The target was methylenetetrahydrofolate reductase from Bacillota: MLIPRFLTSWMPESDPVKYTVVSPCSDSVDAQLAKMERKVAAGAEYFQTQAVFAPEKFIKFMEQAKQFGKPVQVGIIIPKSAGMAKFMNNNVAGIHVPDEMLEELKADKEKTKAGITGVEIAARIIKECKPYCQGVHIMALGWESKIPDLLKLAEI

The starting design was a 90-residue minibinder: DEEEEARDQIIIAVISFVQQYQDDIGDPELAREAFQKFERALRSVGEEFPGIKRKSIYDTAAEILDEMRKHGRISAETAEAIKRRLRKLQ

Backbone model:
Amino acid sequence: MLIPRFLTSWMPESDPVKYTVVSPCSDSVDAQLAKMERKVAAGAEYFQTQAVFAPEKFIKFMEQAKQFGKPVQVGIIIPKSAGMAKFMNNNVAGIHVPDEMLEELKADKEKTKAGITGVEIAARIIKECKPYCQGVHIMALGWESKIPDLLKLAEI
Amino acid sequence: DEEEEARDQIIIAVISFVQQYQDDIGDPELAREAFQKFERALRSVGEEFPGIKRKSIYDTAAEILDEMRKHGRISAETAEAIKRRLRKLQ
């Protein structure tokens, strides 16, 4: 926990030789693994993922990606609304929010506006992914105040 | 409410673009494709929220790039290059 969190908080720098982004929830996992292999050969020391909304896909990716022996930080976005989730699905490569999560975000507008639903979703993803990665990278998007509740709910 | 939602979408577009751009900087064709996707994402914001001015969307994107630079997520050279291209889209 300390090492992954320290690396996350200490290494926000733009050094593409030291790290790169991979997309475990992509339609072509083999392409992502090949990218990872090339980046390791080029000197990458750690990886961050694009935001993960499908832990089972991340877990399957990591079963293969662990062969490269480099730390992986799972990328986490707290989804603020169904509209935000749809925007990501339509406009952000490597992000695929399942329909079930879209329905969760729509089910209780007050809970969603308060950030409760989004934090619950993000915490669930972290809990399922954390045994298979070496840290988390949280993009709070103005909800930095929600991070303490998220970490507590995710038990990290 | 609509302004907050639009801002969130712009933030996501910028962060996603920067991540992809850093991967693609060594390949001019991939870098061009990444910027085209970014431009399309920003146009999508304007289409969804027609009451928000196009200039405001690009100004917001530029502010986010500056915040990323301040936090060491991109270099000053990269932030300025992207902002220059955004100004041409206005």

Let's begin with the site. The target offered a greasy helical patch around M84, F87 and M88, with L141 and V92 in nearby loops. The binder laid its first helix across this surface, with salt bridges from its D8 to target K80 and from its D23 to target K35. Its second helix met target F87 and N91, and its loop residue R73 reached target P12. All the structures and outcomes here were computed, and none was measured.

## Candidate 1: S16D/K37R

The S16D/K37R variant's predicted affinity for the target increased. On the first helix, aspartate rested against target V92 as serine had. On the second, arginine grazed target N91 and A93, where lysine had made no lasting contact. Either edit could have helped, and both were carried forward in the current lead.

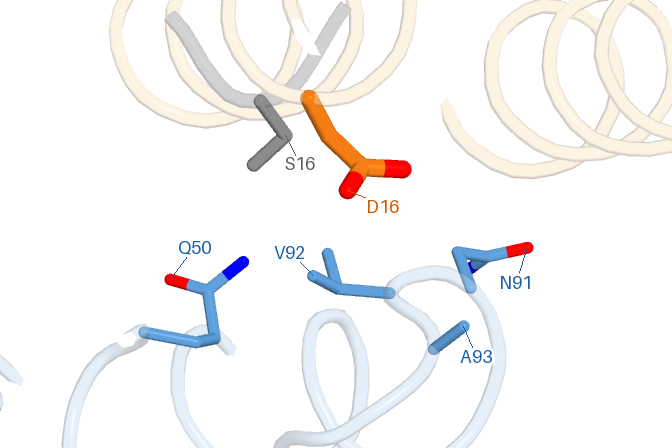
S16D beside target Q50, N91, V92 and A93, with the old side chain gray, the new one orange and the target's residues blue. Only one of the repeated predictions is pictured each time, with dashes for its possible hydrogen bonds; the text counts only contacts that most of the models share.

## Candidate 2: D16W/E48L

The D16W/E48L variant was predicted to lose affinity, and was dropped. Tryptophan spread from target V92 onto A93, while binder position 48 stayed off the interface. Binder Q19 gained a hydrogen bond to target Q50, but binder S44 lost one to target N91, perhaps a poor exchange.

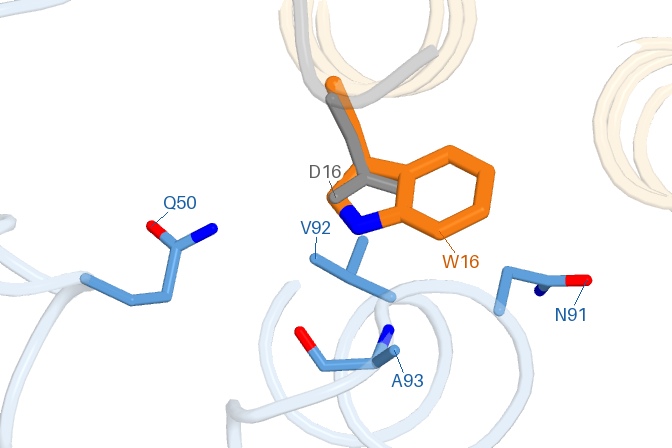
D16W near target Q50, N91, V92 and A93.

## Candidate 3: I12F/R40H

In the model, I12F/R40H performed far worse than the current lead. Binder I12 had nestled among target M84, F87, M88 and L141. Phenylalanine kept only M88, meeting target I77, V92 and I95 instead. Binder H40 hydrogen-bonded to target N91, but the salt bridge to target K35 broke. The rigid ring may have been too bulky for isoleucine's seat.

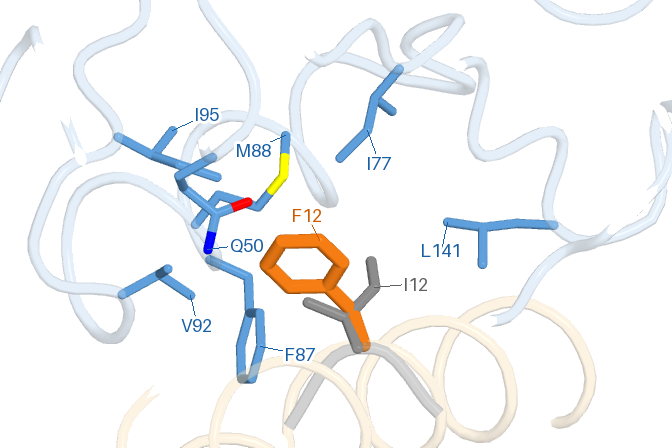
I12F among target I77, F87, M88, V92, I95 and L141.

## Candidate 4: I15R/R73F

Our model suggested that I15R/R73F did not affect recognition of the target, so the current lead stood. On the first helix, arginine traded packing against target W10 for a hydrogen bond to its backbone. In the binder's loop, phenylalanine lay against target M11 and P12, giving up a backbone hydrogen bond and the salt bridge to target E13. Gains and losses may have cancelled.

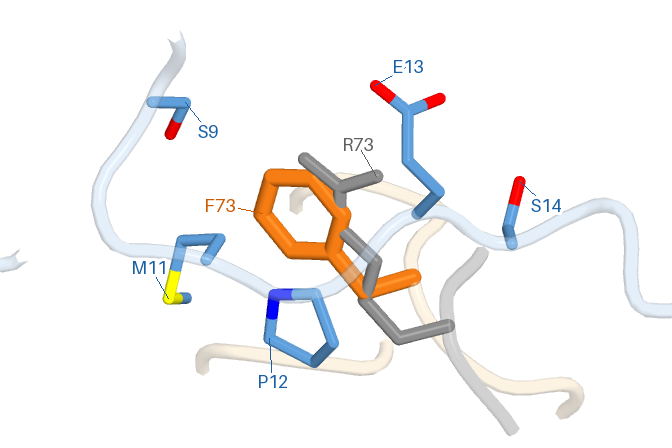
R73F beside target M11, P12 and E13.

## Candidate 5: D8P/R73Q

The D8P/R73Q variant's computed affinity decreased. The new residues still touched target K80 and M11, but the salt bridges to target K80 and E13 were gone. Proline, lacking a backbone amide hydrogen, may also have unsettled the first helix. Neither edit was kept.

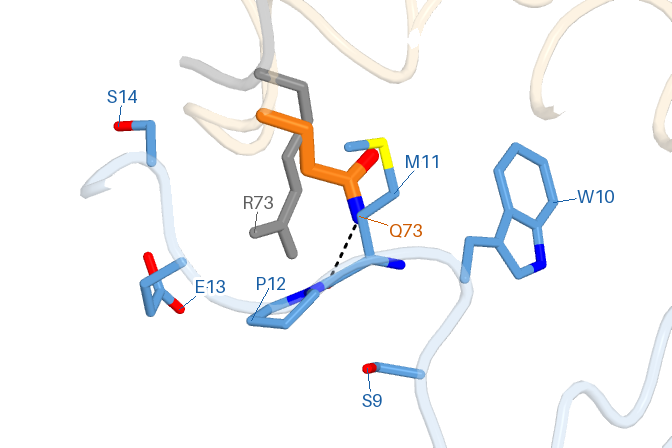
R73Q along the target loop from S9 to S14.

## Candidate 6: Q9W/A62K

The Q9W/A62K variant was predicted to gain affinity, and became the current lead. On the first helix, glutamine had touched only target F87, whereas tryptophan covered G83, M84 and F87. A glycine leaves room on a helix surface, which can suit a broad, flat ring. Binder D8 and I11 also settled against target L141, and binder S44 swapped its hydrogen bond to target N91 for contact with F87. With binder K62 off the interface on the third helix, tryptophan was the likelier cause, though it was never tried alone.

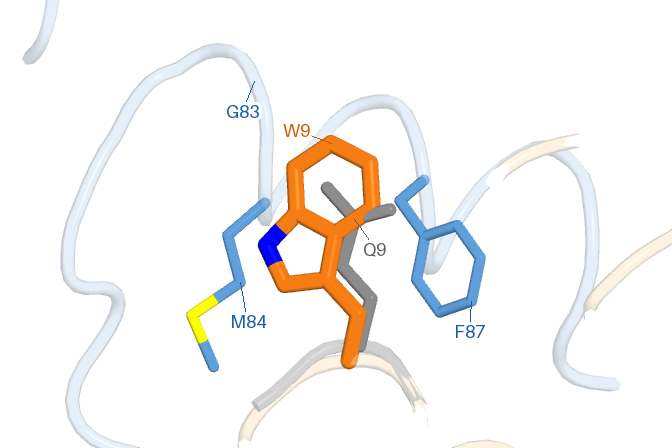
Q9W beside target G83, M84 and F87.

## Candidate 7: Q36K/R73K

Q36K/R73K performed on par with the current lead in the model, and was not adopted. Binder K73 formed a salt bridge with target E13, perhaps offsetting the loss of arginine's hydrogen bond to the target M11 backbone. Position 36, on the binder's second helix, had no stable partner either way.

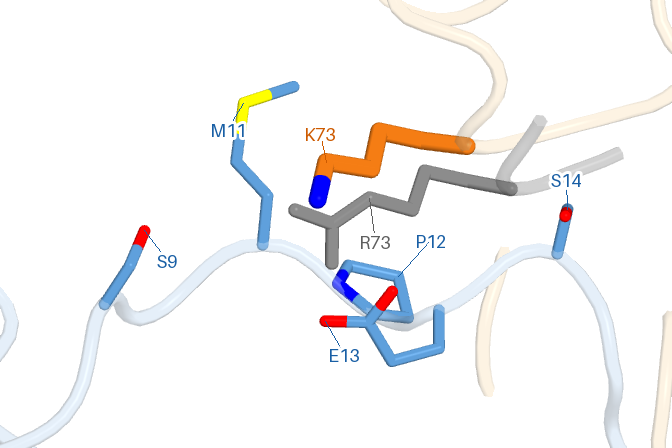
R73K near target M11, P12 and E13.

## Candidate 8: Q19D/V45I

Our model suggested that Q19D/V45I left recognition about the same, and the current lead stayed. Binder position 19 still met target V21, and position 45 still met target F87. Binder D23 added a salt bridge to target K39, while binder S44 slipped off target F87.

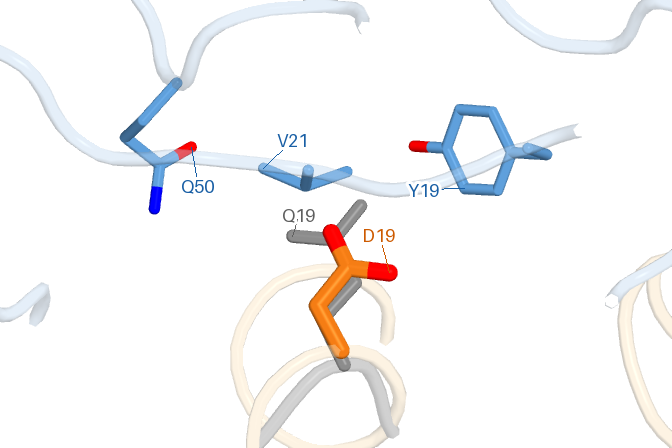
Q19D beside target Y19, V21 and Q50.

## Candidate 9: D8S/I11T

The D8S/I11T variant's predicted affinity was maintained, so neither edit went forward. Serine replaced the salt bridge with hydrogen bonds to target K80 and the L141 backbone, and threonine kept isoleucine's contact with target L141. Charge at binder position 8 thus seemed dispensable when other polar contacts took over.

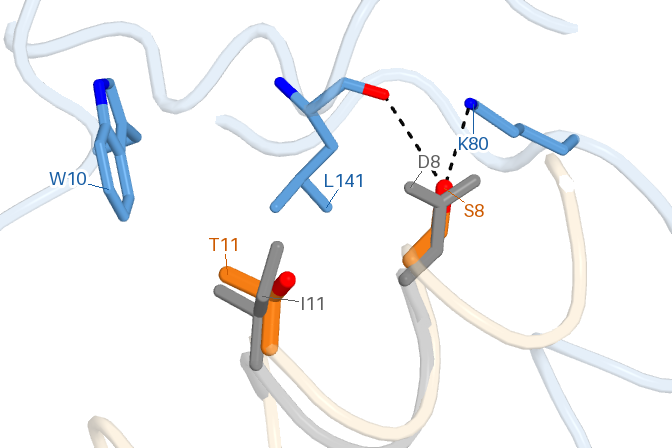
D8S/I11T with target W10, K80 and L141.

## Candidate 10: S44R/R73K

The S44R/R73K variant was predicted to lose affinity, and was set aside. On the second helix, arginine extended from target F87 to N91, while binder A41 lost its contact there. Binder K73 touched target M11 without the backbone hydrogen bond. Since R73K had been tolerated earlier, crowding by R44 was a plausible cause.

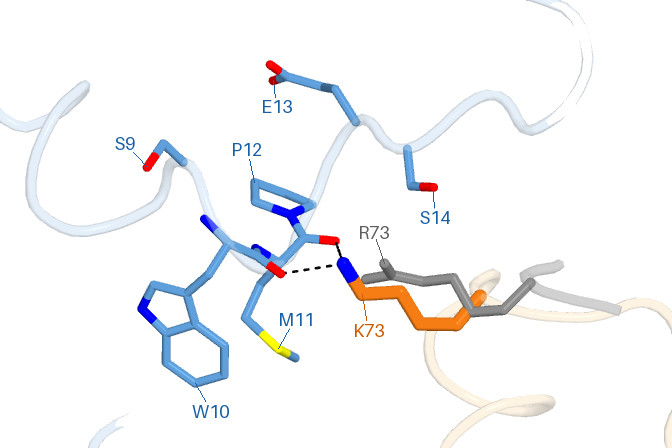
R73K along the target loop from S9 to S14.

## Candidate 11: I12M/I64K

I12M/I64K performed worse than the current lead in the model. Methionine kept isoleucine's partners and added target F87, but the binder shifted, and its I15 left target W10. Position 64, on the third helix, had no stable target contact, though a charge there may have disturbed the binder's own packing. Either edit could have been responsible.

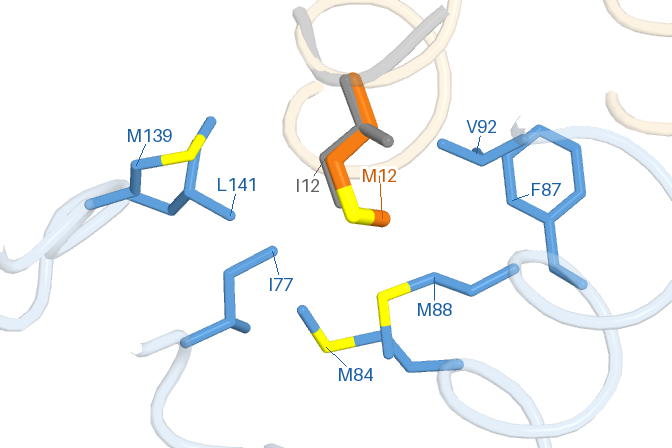
I12M among target M84, F87, M88 and L141.

## Candidate 12: E67Y/R73Q

Our model suggested that E67Y/R73Q did not affect recognition, and neither edit was retained. Tyrosine on the third helix brushed target T8, where glutamate had found no partner. Glutamine moved the binder loop's hydrogen bond from the backbone of target M11 to that of L7, apparently an even trade.

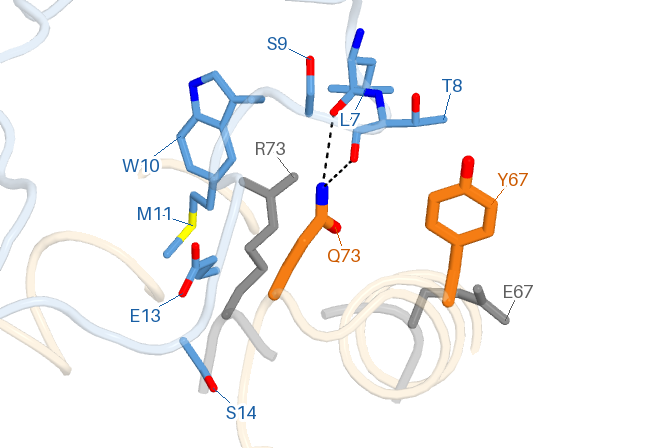
E67Y/R73Q near target L7, T8, M11 and E13.

## Candidate 13: I12Y/D16F

The I12Y/D16F variant's modelled affinity decreased, leaving the current lead in place. Tyrosine lost target M88 and found I77. Phenylalanine reached beyond target V92 to Q50, I77, I95 and M139, and the binder moved. Notice that wider contact did not pay, perhaps because the rings displaced the first helix.

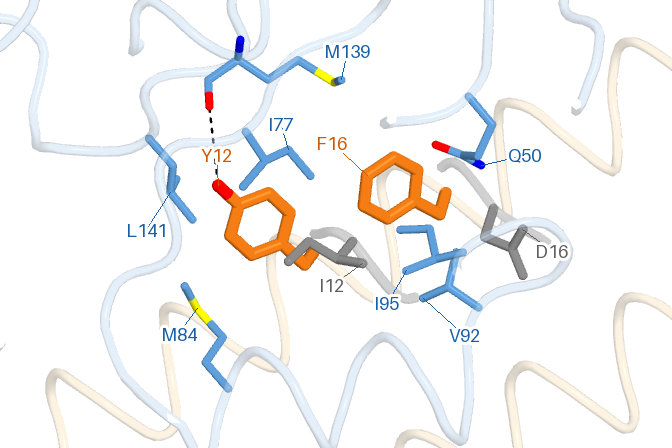
I12Y/D16F among target Q50, I77, M84, V92, I95, M139 and L141.

## Candidate 14: E5Q/I64V

The E5Q/I64V variant was expected to keep the affinity of the current lead, and did not replace it. Binder position 5 lost only a glancing contact with target S81, and position 64 stayed off the interface. Valine, unlike lysine, may have preserved the binder's hydrophobic packing.

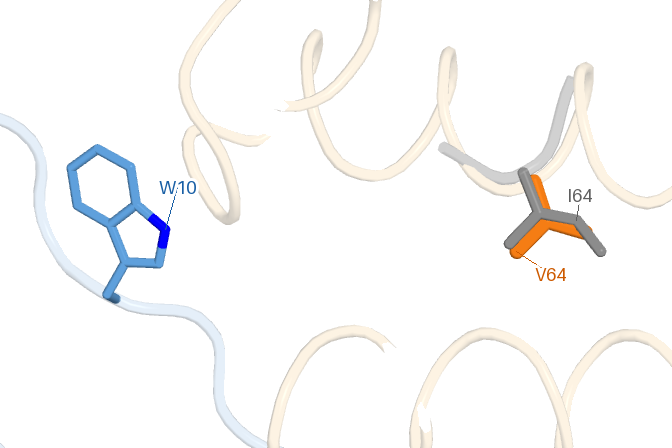
I64V shown with target W10.

## Candidate 15: A13F/E67Y

In the model, A13F/E67Y performed far worse than the current lead. On the first helix, alanine had only skimmed target F87, whereas phenylalanine pressed on F87 and N91. Tyrosine reached target I3, P4 and L7, and the binder changed position. E67Y had been tolerated before, so bulk at binder position 13 was the stronger suspect.

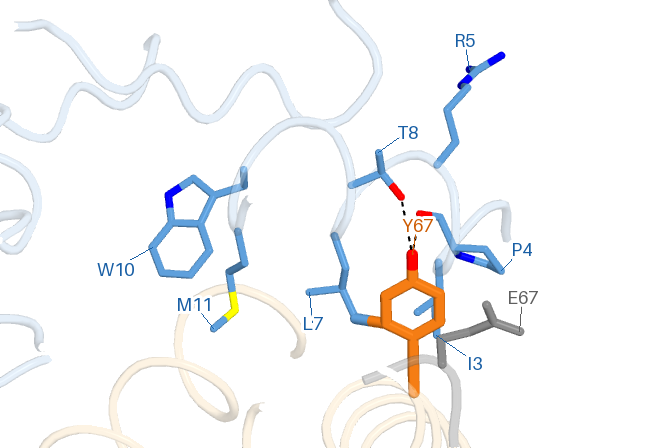
E67Y beside target I3, P4 and L7.

## Candidate 16: D16S/A41G

Our model suggested that D16S/A41G made little difference to recognition, so the current lead held. The smaller residues loosened contact with target V92, F87 and N91, while binder R37 settled against target A93. Restoring serine at no evident cost hinted that aspartate was not essential at binder position 16.

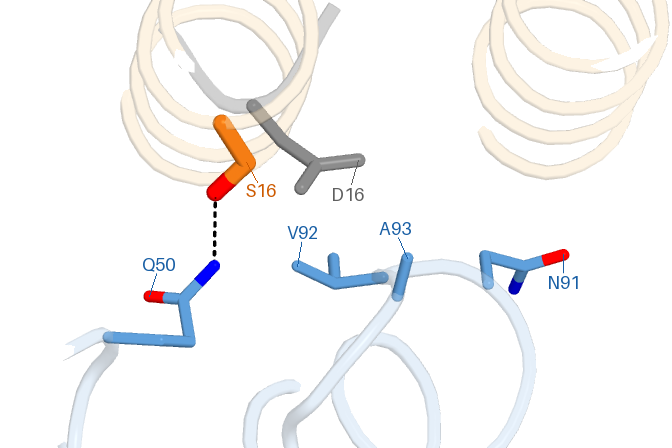
D16S near target Q50, N91, V92 and A93.

## Candidate 17: I11T/R73K

The I11T/R73K variant's predicted affinity was maintained, and it was not carried forward. Threonine again preserved the contact with target L141. Lysine touched target M11 but gave up arginine's hydrogen bond and its contacts with target P12 and E13, suggesting that these mattered little.

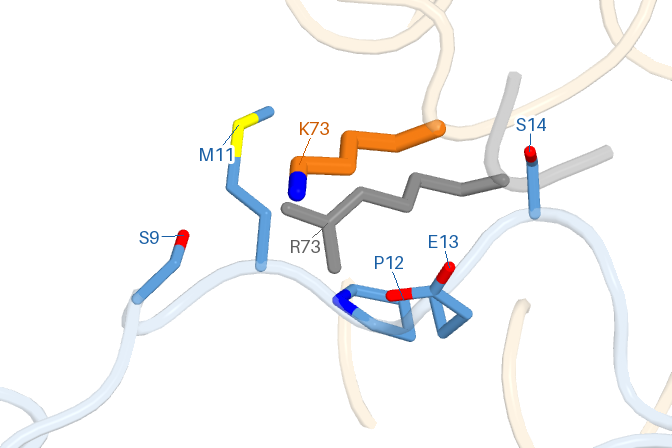
R73K beside target M11, P12 and E13.

## The resulting design

The best design overall was candidate 6, which carried Q9W/S16D/K37R/A62K and was predicted to bind better than the start, with a confidently modelled interface: DEEEEARDWIIIAVIDFVQQYQDDIGDPELAREAFQRFERALRSVGEEFPGIKRKSIYDTAKEILDEMRKHGRISAETAEAIKRRLRKLQ

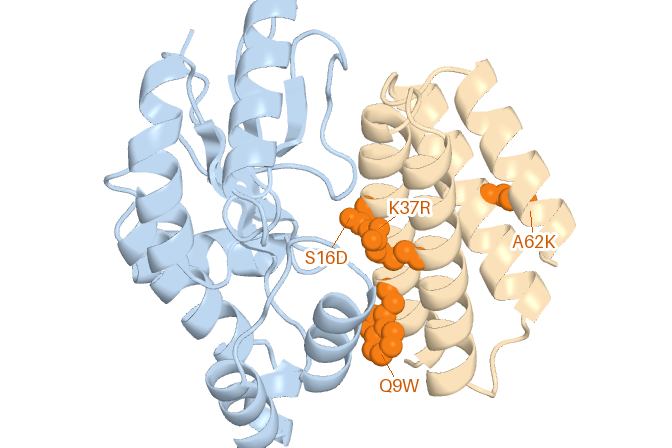
The whole complex, with the target pale blue, the binder pale orange and the side chains that differ from the start as orange spheres.

So what did this target want? The predictions favored a hydrophobic face on the binder's first helix: a broad aromatic at position 9 over target G83, M84 and F87, and isoleucine at 12 against target M84, M88 and L141. On the second helix, modest side chains at 41, 44 and 45 enclosed target F87. Around that centre, they favored an acid or hydrogen-bonding residue at binder position 8 for target K80, an acid at 23 for target K35, and a small polar residue at 16. Binder positions 11, 19 and 73 were more forgiving.

The predictions disfavored designs with aromatics at binder positions 12, 13 or 16, proline at 8, arginine at 44, or methionine at 12 alongside lysine at 64. Each came with a second edit, so individual blame remained an inference. Overall, added bulk seemed useful where it covered the target's helical patch without unseating the binder.